The starting design, a 94-residue minibinder, lay across its target, Peptidase M15. All structures and binding effects here are computed estimates awaiting experimental confirmation.

Target: MAVKTYSLAKDGNKKLSEHFRVKEFACRDGSDIVLIDTKLIDILEKIRVYYGLPVKITSGYRTVSYNKSVGGASASYHIKGMAADIVVTGKTPRDMCLRGINLGIKGVGIYTWGIHVDTRTVPKLWYQVKSGASYIYVPMLANIPAGLFNNTL

Starting design: QLLADYSRREQARIWLEMFRFQYRLQRANPEEQRRIIREIREFNRRNFGDVGNDDDDPDGYSDAQNRRFREEFGQGDDGDDDDERELRELLRRQ

Predicted complex (target, then binder):
Amino acid sequence: MAVKTYSLAKDGNKKLSEHFRVKEFACRDGSDIVLIDTKLIDILEKIRVYYGLPVKITSGYRTVSYNKSVGGASASYHIKGMAADIVVTGKTPRDMCLRGINLGIKGVGIYTWGIHVDTRTVPKLWYQVKSGASYIYVPMLANIPAGLFNNTL
Amino acid sequence: QLLADYSRREQARIWLEMFRFQYRLQRANPEEQRRIIREIREFNRRNFGDVGNDDDDPDGYSDAQNRRFREEFGQGDDGDDDDERELRELLRRQ
């Protein structure tokens, strides 16, 4: 597993894989430095190939300041370049979660609009759901092994 | 206890219950949500035991950012449709 450093200005159009380029993972604050874990790209390619549809990266790498501004966790995997939040048009967050876990993704968070995936080694699953005017975390679920649904669920 | 230790039917039941908790939480007022969260904790304890690890925080977004992303990318569907139906069909066949 290797986290690589890129420059948005120099490398933005560089292909990381068949379907993903560096610029898609740049911090939304416009910072030039982009950190990307190569294992994250492998995971995202599996999701892309499974659906056969574009995977929109809503957030990839985050600077510490940007992470704080959006309410991210202080130890967020986004700060390390090891996480992406994604949307696939026409697919529910639950469907994306089920497929991600079936593809062996260890860190999965479910939002009302998309999912978080990351390259952590100890499985974690959580939800962030609306509670009145606020959003709250639902208690984390226990370890869920890779391949749980083996494409037959 | 790991999900891999369960039969496929039991795994499907556990997943269906987990998604039903999420569905119920989204429609519940704060008082009801507190009760549901207690049910989720008991469900987790019963099915998974004490295998939790707090070294890595779950990630999230502020209320404002969640509203922005929901407005930009949300589909208006809170996901009770095809996945839940598919899991129920799997349970019926087993």

From the binder's first helix, Trp15 and Phe19 rested around target Leu98. In a central loop, binder Asp59 formed a salt bridge with target Arg62, while binder Tyr61 hydrogen-bonded to target Arg62 and Asp85. The third helix brought binder Phe69 and Phe73 against target Trp113 and Val87, respectively.

## Variant 1: Leu3Met and Asp63Tyr

Binder Leu3 touched target Ile144 and Leu148, and binder Asp63 hydrogen-bonded to the backbone of target Tyr135. Computed against the starting design, the pair was strongly negative for binding. The variant could not be placed reliably. Losing the aspartate's hydrogen bond may have mattered, but neither replacement was tested alone.

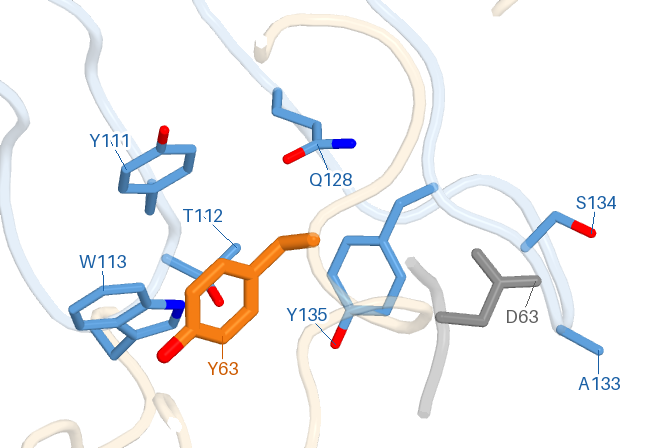
Asp63Tyr overlaid on the earlier pose near target Ser134 and Tyr135, with the old side chain gray, the new one orange and target residues blue. Here and below, any dashes link polar atoms that lie close in one sampled model; the text counts only contacts that most of the models share.

## Variant 2: Gly60Gln

Gly60, in the binder's central loop, grazed target Gly71, Tyr111 and Gln128. With glutamine, predicted binding went down. No dependable pose emerged, perhaps because the loop needed glycine's small size or backbone freedom.

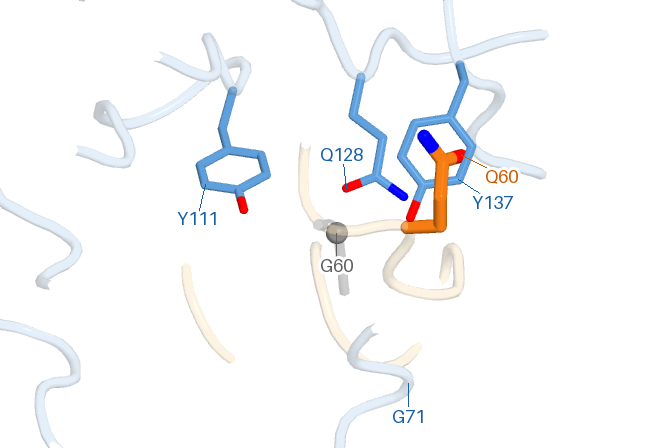
Gly60Gln overlaid on the earlier pose near target Gly71, Tyr111 and Gln128.

## Variant 3: Glu72Leu

Glu72, in the binder's third helix, only brushed target Arg28. The leucine variant was predicted to be worse than the starting design, and its placement was uncertain. Even a glancing acidic neighbor may have helped offset the arginine's charge.

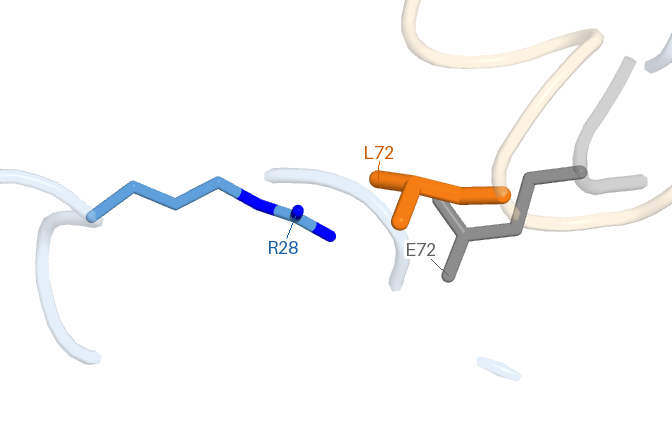
Glu72Leu beside target Arg28.

## Variant 4: Leu25Gly

Leu25, in the binder's first helix, leaned on target Val138. The glycine variant's modelled binding was weaker than the starting design's. Its pose was unresolved; glycine removes a hydrophobic side chain and tends to loosen helices, so either effect could have contributed.

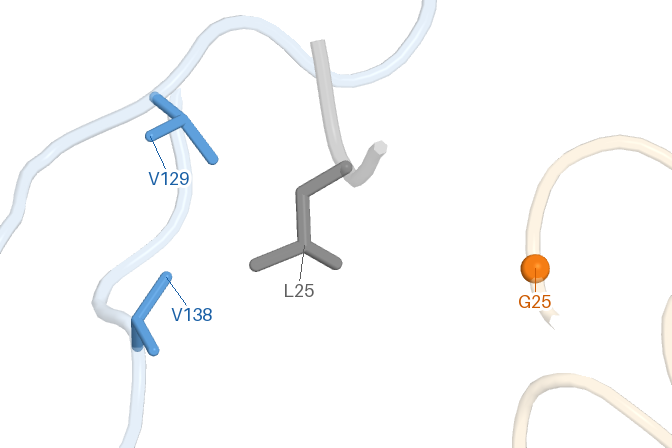
Leu25Gly overlaid on the earlier pose near target Val129 and Val138.

## Variant 5: Gly60Ser

Serine added a small polar side chain where binder Gly60 skirted target Gly71 and Tyr111. Expected binding was reduced. Again no trustworthy pose was found, suggesting that even a modest side chain was unwelcome here.

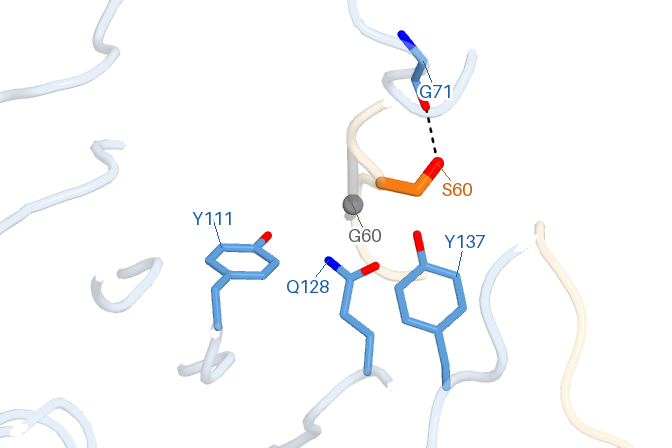
Gly60Ser near target Gly71, Tyr111 and Gln128.

## Variant 6: Gln65Glu

Gln65, in the binder's third helix, rested against target Val70. The computed verdict on glutamate was a large improvement, making this the best design so far.

Glu65 kept that contact, but the pose shifted. Binder Gln22 gained a hydrogen bond to target Arg94, and binder Ile37 and Phe43 reached target Val138 and Met140, respectively. The benefit plausibly came from this reseating, although the local contact did not explain it.

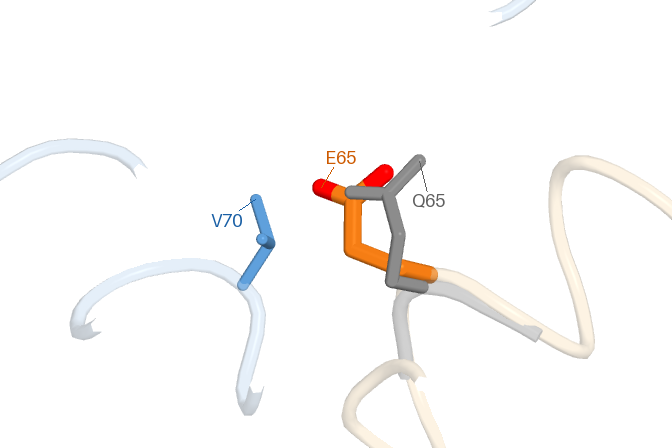
Gln65Glu beside target Val70.

## Variant 7: Gln22Val, Leu25Phe and Asn44Ala

Binder Gln22 hydrogen-bonded to target Arg94, binder Leu25 touched target Val129 and Val138, and binder Asn44 bonded to the backbone of target Met140. Computed against the best design so far, the combination was strongly negative for binding. No reliable pose remained. Lost hydrogen bonds or crowding by phenylalanine could have been responsible.

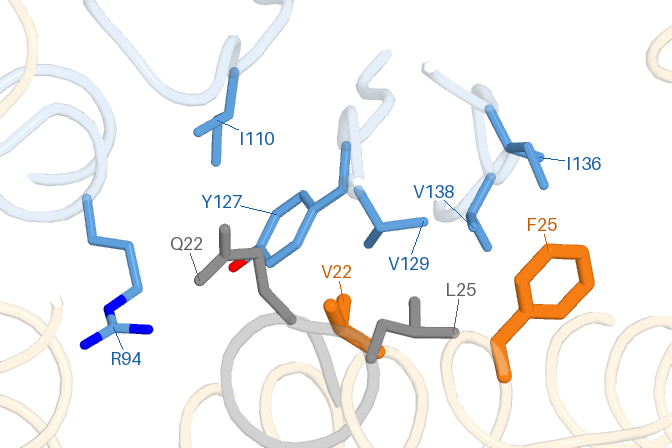
Gln22Val and Leu25Phe near target Arg94, Tyr127, Val129 and Val138.

## Variant 8: Pro58Gly and Asp63Ser

Binder Pro58 lay against target Trp126 and Tyr137, while binder Asp63 hydrogen-bonded to target Ser134 and Tyr135. Predicted binding went down. Gly58 made only glancing contact, Ser63 lacked the hydrogen bonds, and binder Asp59 lost its salt bridge to target Arg62. Together, the replacements probably loosened the loop's hold.

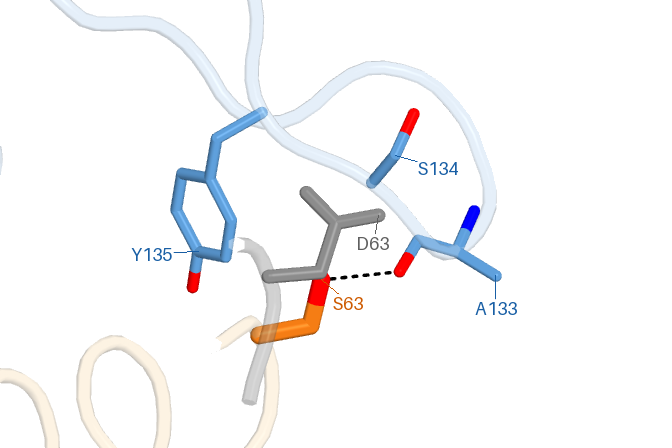
Asp63Ser near target Ala133, Ser134 and Tyr135.

## Variant 9: Tyr61Leu, Phe69Tyr and Phe73Tyr

Binder Tyr61 hydrogen-bonded to target Arg62 and Asp85, and both phenylalanines touched target Thr58. The variant was predicted to be roughly equivalent to the best design so far, and was not kept. Leu61 gave up those bonds but still met target Val70 and Tyr111, while Tyr69 gained a bond to the backbone of target Thr58. Gains and losses may have cancelled.

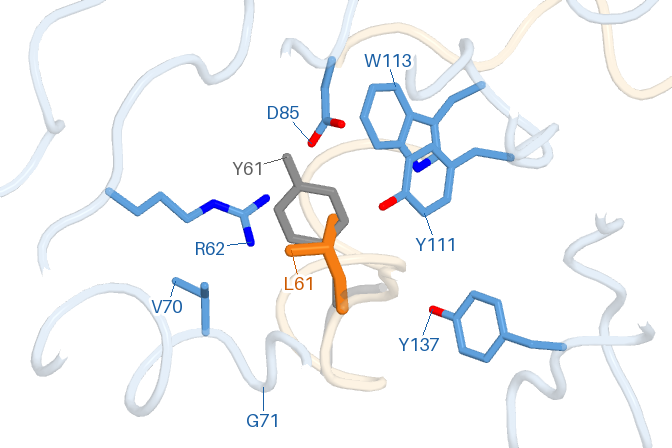
Tyr61Leu near target Arg62, Val70, Asp85 and Tyr111.

## Variant 10: Gln22Ser, Gly60Asp and Asp83Asn

Binder Gln22 and Asp83 both engaged target Arg94, by hydrogen bond and salt bridge, while binder Gly60 grazed target Tyr111. Modelled binding was weaker than that of the best design so far. Both links to Arg94 disappeared. Asp60 bonded to target Tyr111 and His116 but approached the negative target Asp85, a possible penalty that was not isolated.

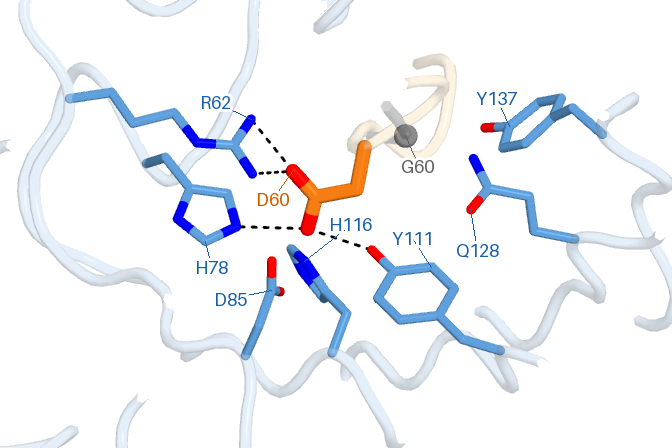
Gly60Asp near target Asp85, Tyr111 and His116.

## Variant 11: Phe73Leu

Binder Phe73 covered target Lys56, Thr58 and Val87. With leucine, expected binding was reduced. Leu73 reached target Trp113 but left Thr58, and the first helix lost contacts too. A flat ring probably fitted this surface better than a branched chain.

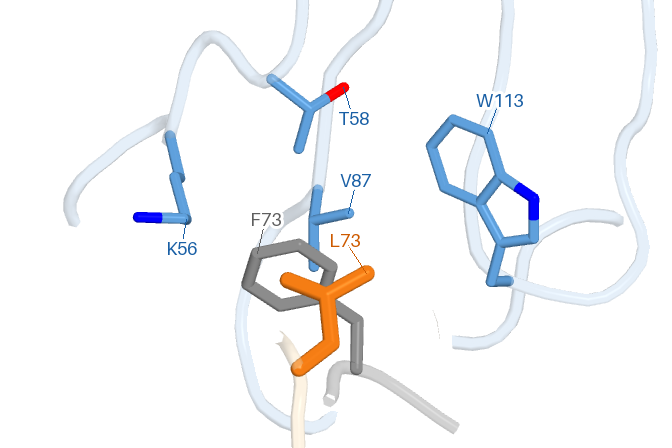
Phe73Leu among target Lys56, Thr58, Val87 and Trp113.

## Variant 12: Gln33Asn

Gln33, in the binder's second helix, hydrogen-bonded to target Ser131 and the backbone of target Lys130. The computed verdict on asparagine was a severe impairment. Asn33 kept only the bond to Ser131, and binder Phe19 lost target Leu98. The shorter amide apparently could not span both of its partners.

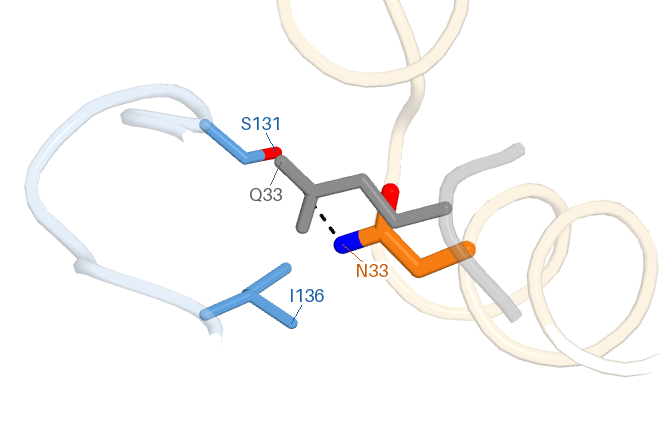
Gln33Asn near target Ser131 and Ile136, with the old binder overlaid on the new pose.

## Variant 13: Leu3Gln and Asp56Glu

Binder Leu3 touched target Pro145, and the backbone of binder Asp56 bonded to target Lys124. Computed against the best design so far, the pair was strongly negative for binding. Glu56 gained a salt bridge to target Arg120, but Gln3 found no stable partner and first-helix contacts were lost. These losses may have outweighed the new charge pair.

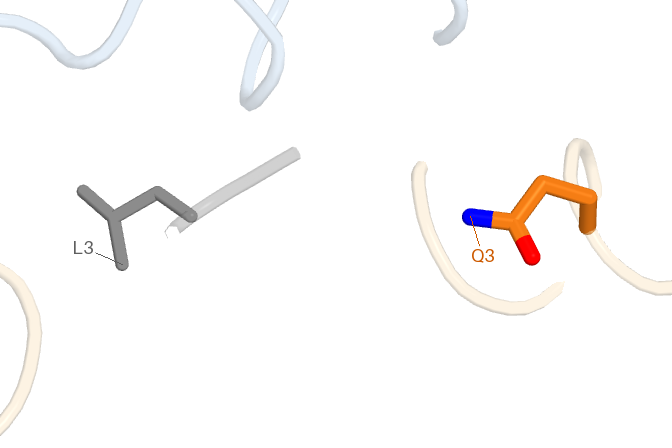
Leu3Gln with the old binder overlaid on the new pose and no target residue close enough to draw.

## Variant 14: Gln22Ala, Phe73Tyr and Asp83Pro

Binder Gln22 and Asp83 held target Arg94, while binder Phe73 covered target Lys56, Thr58 and Val87. Predicted binding went up, and all three replacements entered the best design so far.

Ala22 retained contact with target Tyr127, Tyr73 preserved the ring's contacts, and Pro83 had no lasting partner. Elsewhere, binder Tyr6 reached target Pro145. No single replacement could be credited, but the polar links to Arg94 were evidently dispensable in this combination.

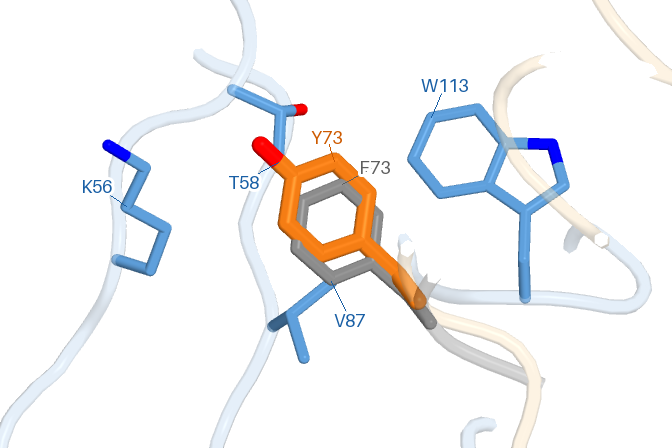
Phe73Tyr among target Lys56, Thr58, Val87 and Trp113.

## Variant 15: Leu2Ser and Tyr23Arg

Binder Leu2 had no consistent partner, and binder Tyr23 lay against target Arg94. The variant was predicted to be better and became the best design so far.

Ser2 grazed target Gly147, and Arg23 stayed against Arg94 despite their like charges, which hardly explained the gain. It may have arisen nearby, where binder Trp15 regained target Leu125 and bonded to the backbone of target Leu148.

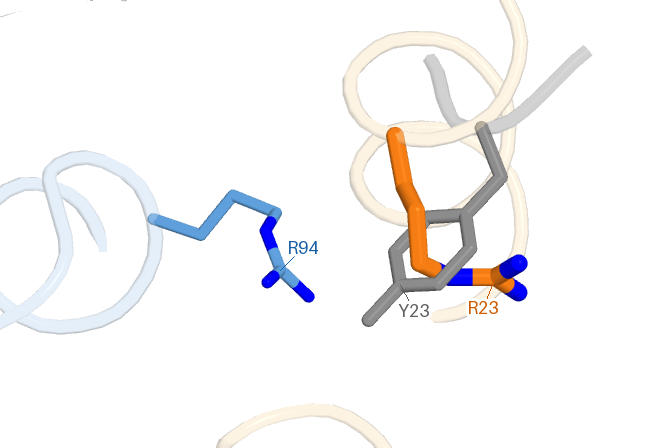
Tyr23Arg beside target Arg94.

## Variant 16: Tyr6Trp and Tyr73Arg

Binder Tyr6 touched target Pro145 and Leu148, and binder Tyr73 covered target Thr58 and Val87. Modelled binding was far weaker than that of the best design so far. The pose shifted, Trp6 lost steady contact, and Arg73 moved to target Pro93 and Trp113. Leaving both original patches probably cost more than the new contacts returned.

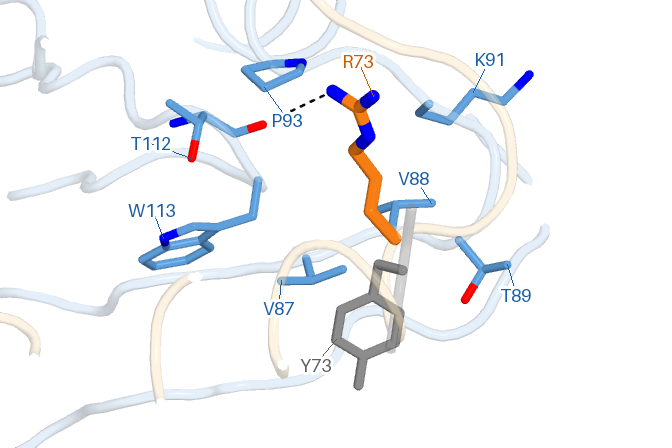
Tyr73Arg near target Val87, Pro93 and Trp113, with the old binder overlaid on the new pose.

## The resulting design

Variant 15 was best overall, carrying Leu2Ser, Gln22Ala, Tyr23Arg, Gln65Glu, Phe73Tyr and Asp83Pro. Its interface was modelled with confidence, and its predicted binding far exceeded the starting design's.

Final design: QSLADYSRREQARIWLEMFRFARRLQRANPEEQRRIIREIREFNRRNFGDVGNDDDDPDGYSDAENRRFREEYGQGDDGDDDPERELRELLRRQ

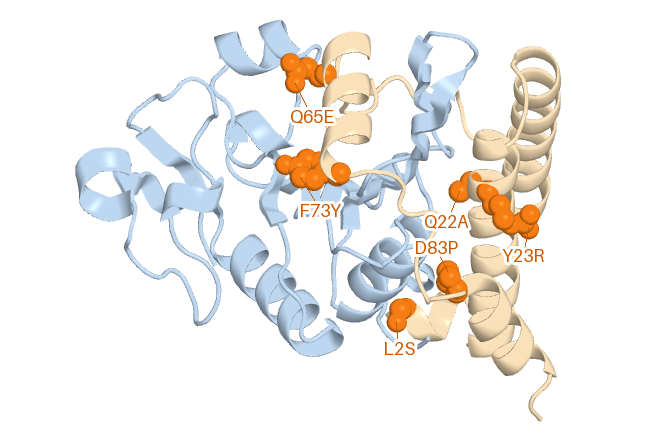
The final complex, with the target pale blue, the binder pale orange and side chains differing from the start as orange spheres.

The predictions favored a hydrophobic face on the binder's first helix, with Trp15 and Phe19 around target Cys97 and Leu98, and Leu25 against target Val138. They favored glutamine's reach at binder position 33, glutamate at 65, and an aromatic ring at 73 over target Thr58 and Val87. In the central loop they favored glycine at 60, with Asp59 paired to target Arg62 and Pro58 and Asp63 retained, although the evidence for these last two came from combined replacements.

The predictions argued against adding a side chain at binder position 60, shortening Gln33, stripping Leu25 to glycine or exchanging Glu72 for leucine. New salt bridges or hydrogen bonds did not ensure better predicted binding when established contacts were lost.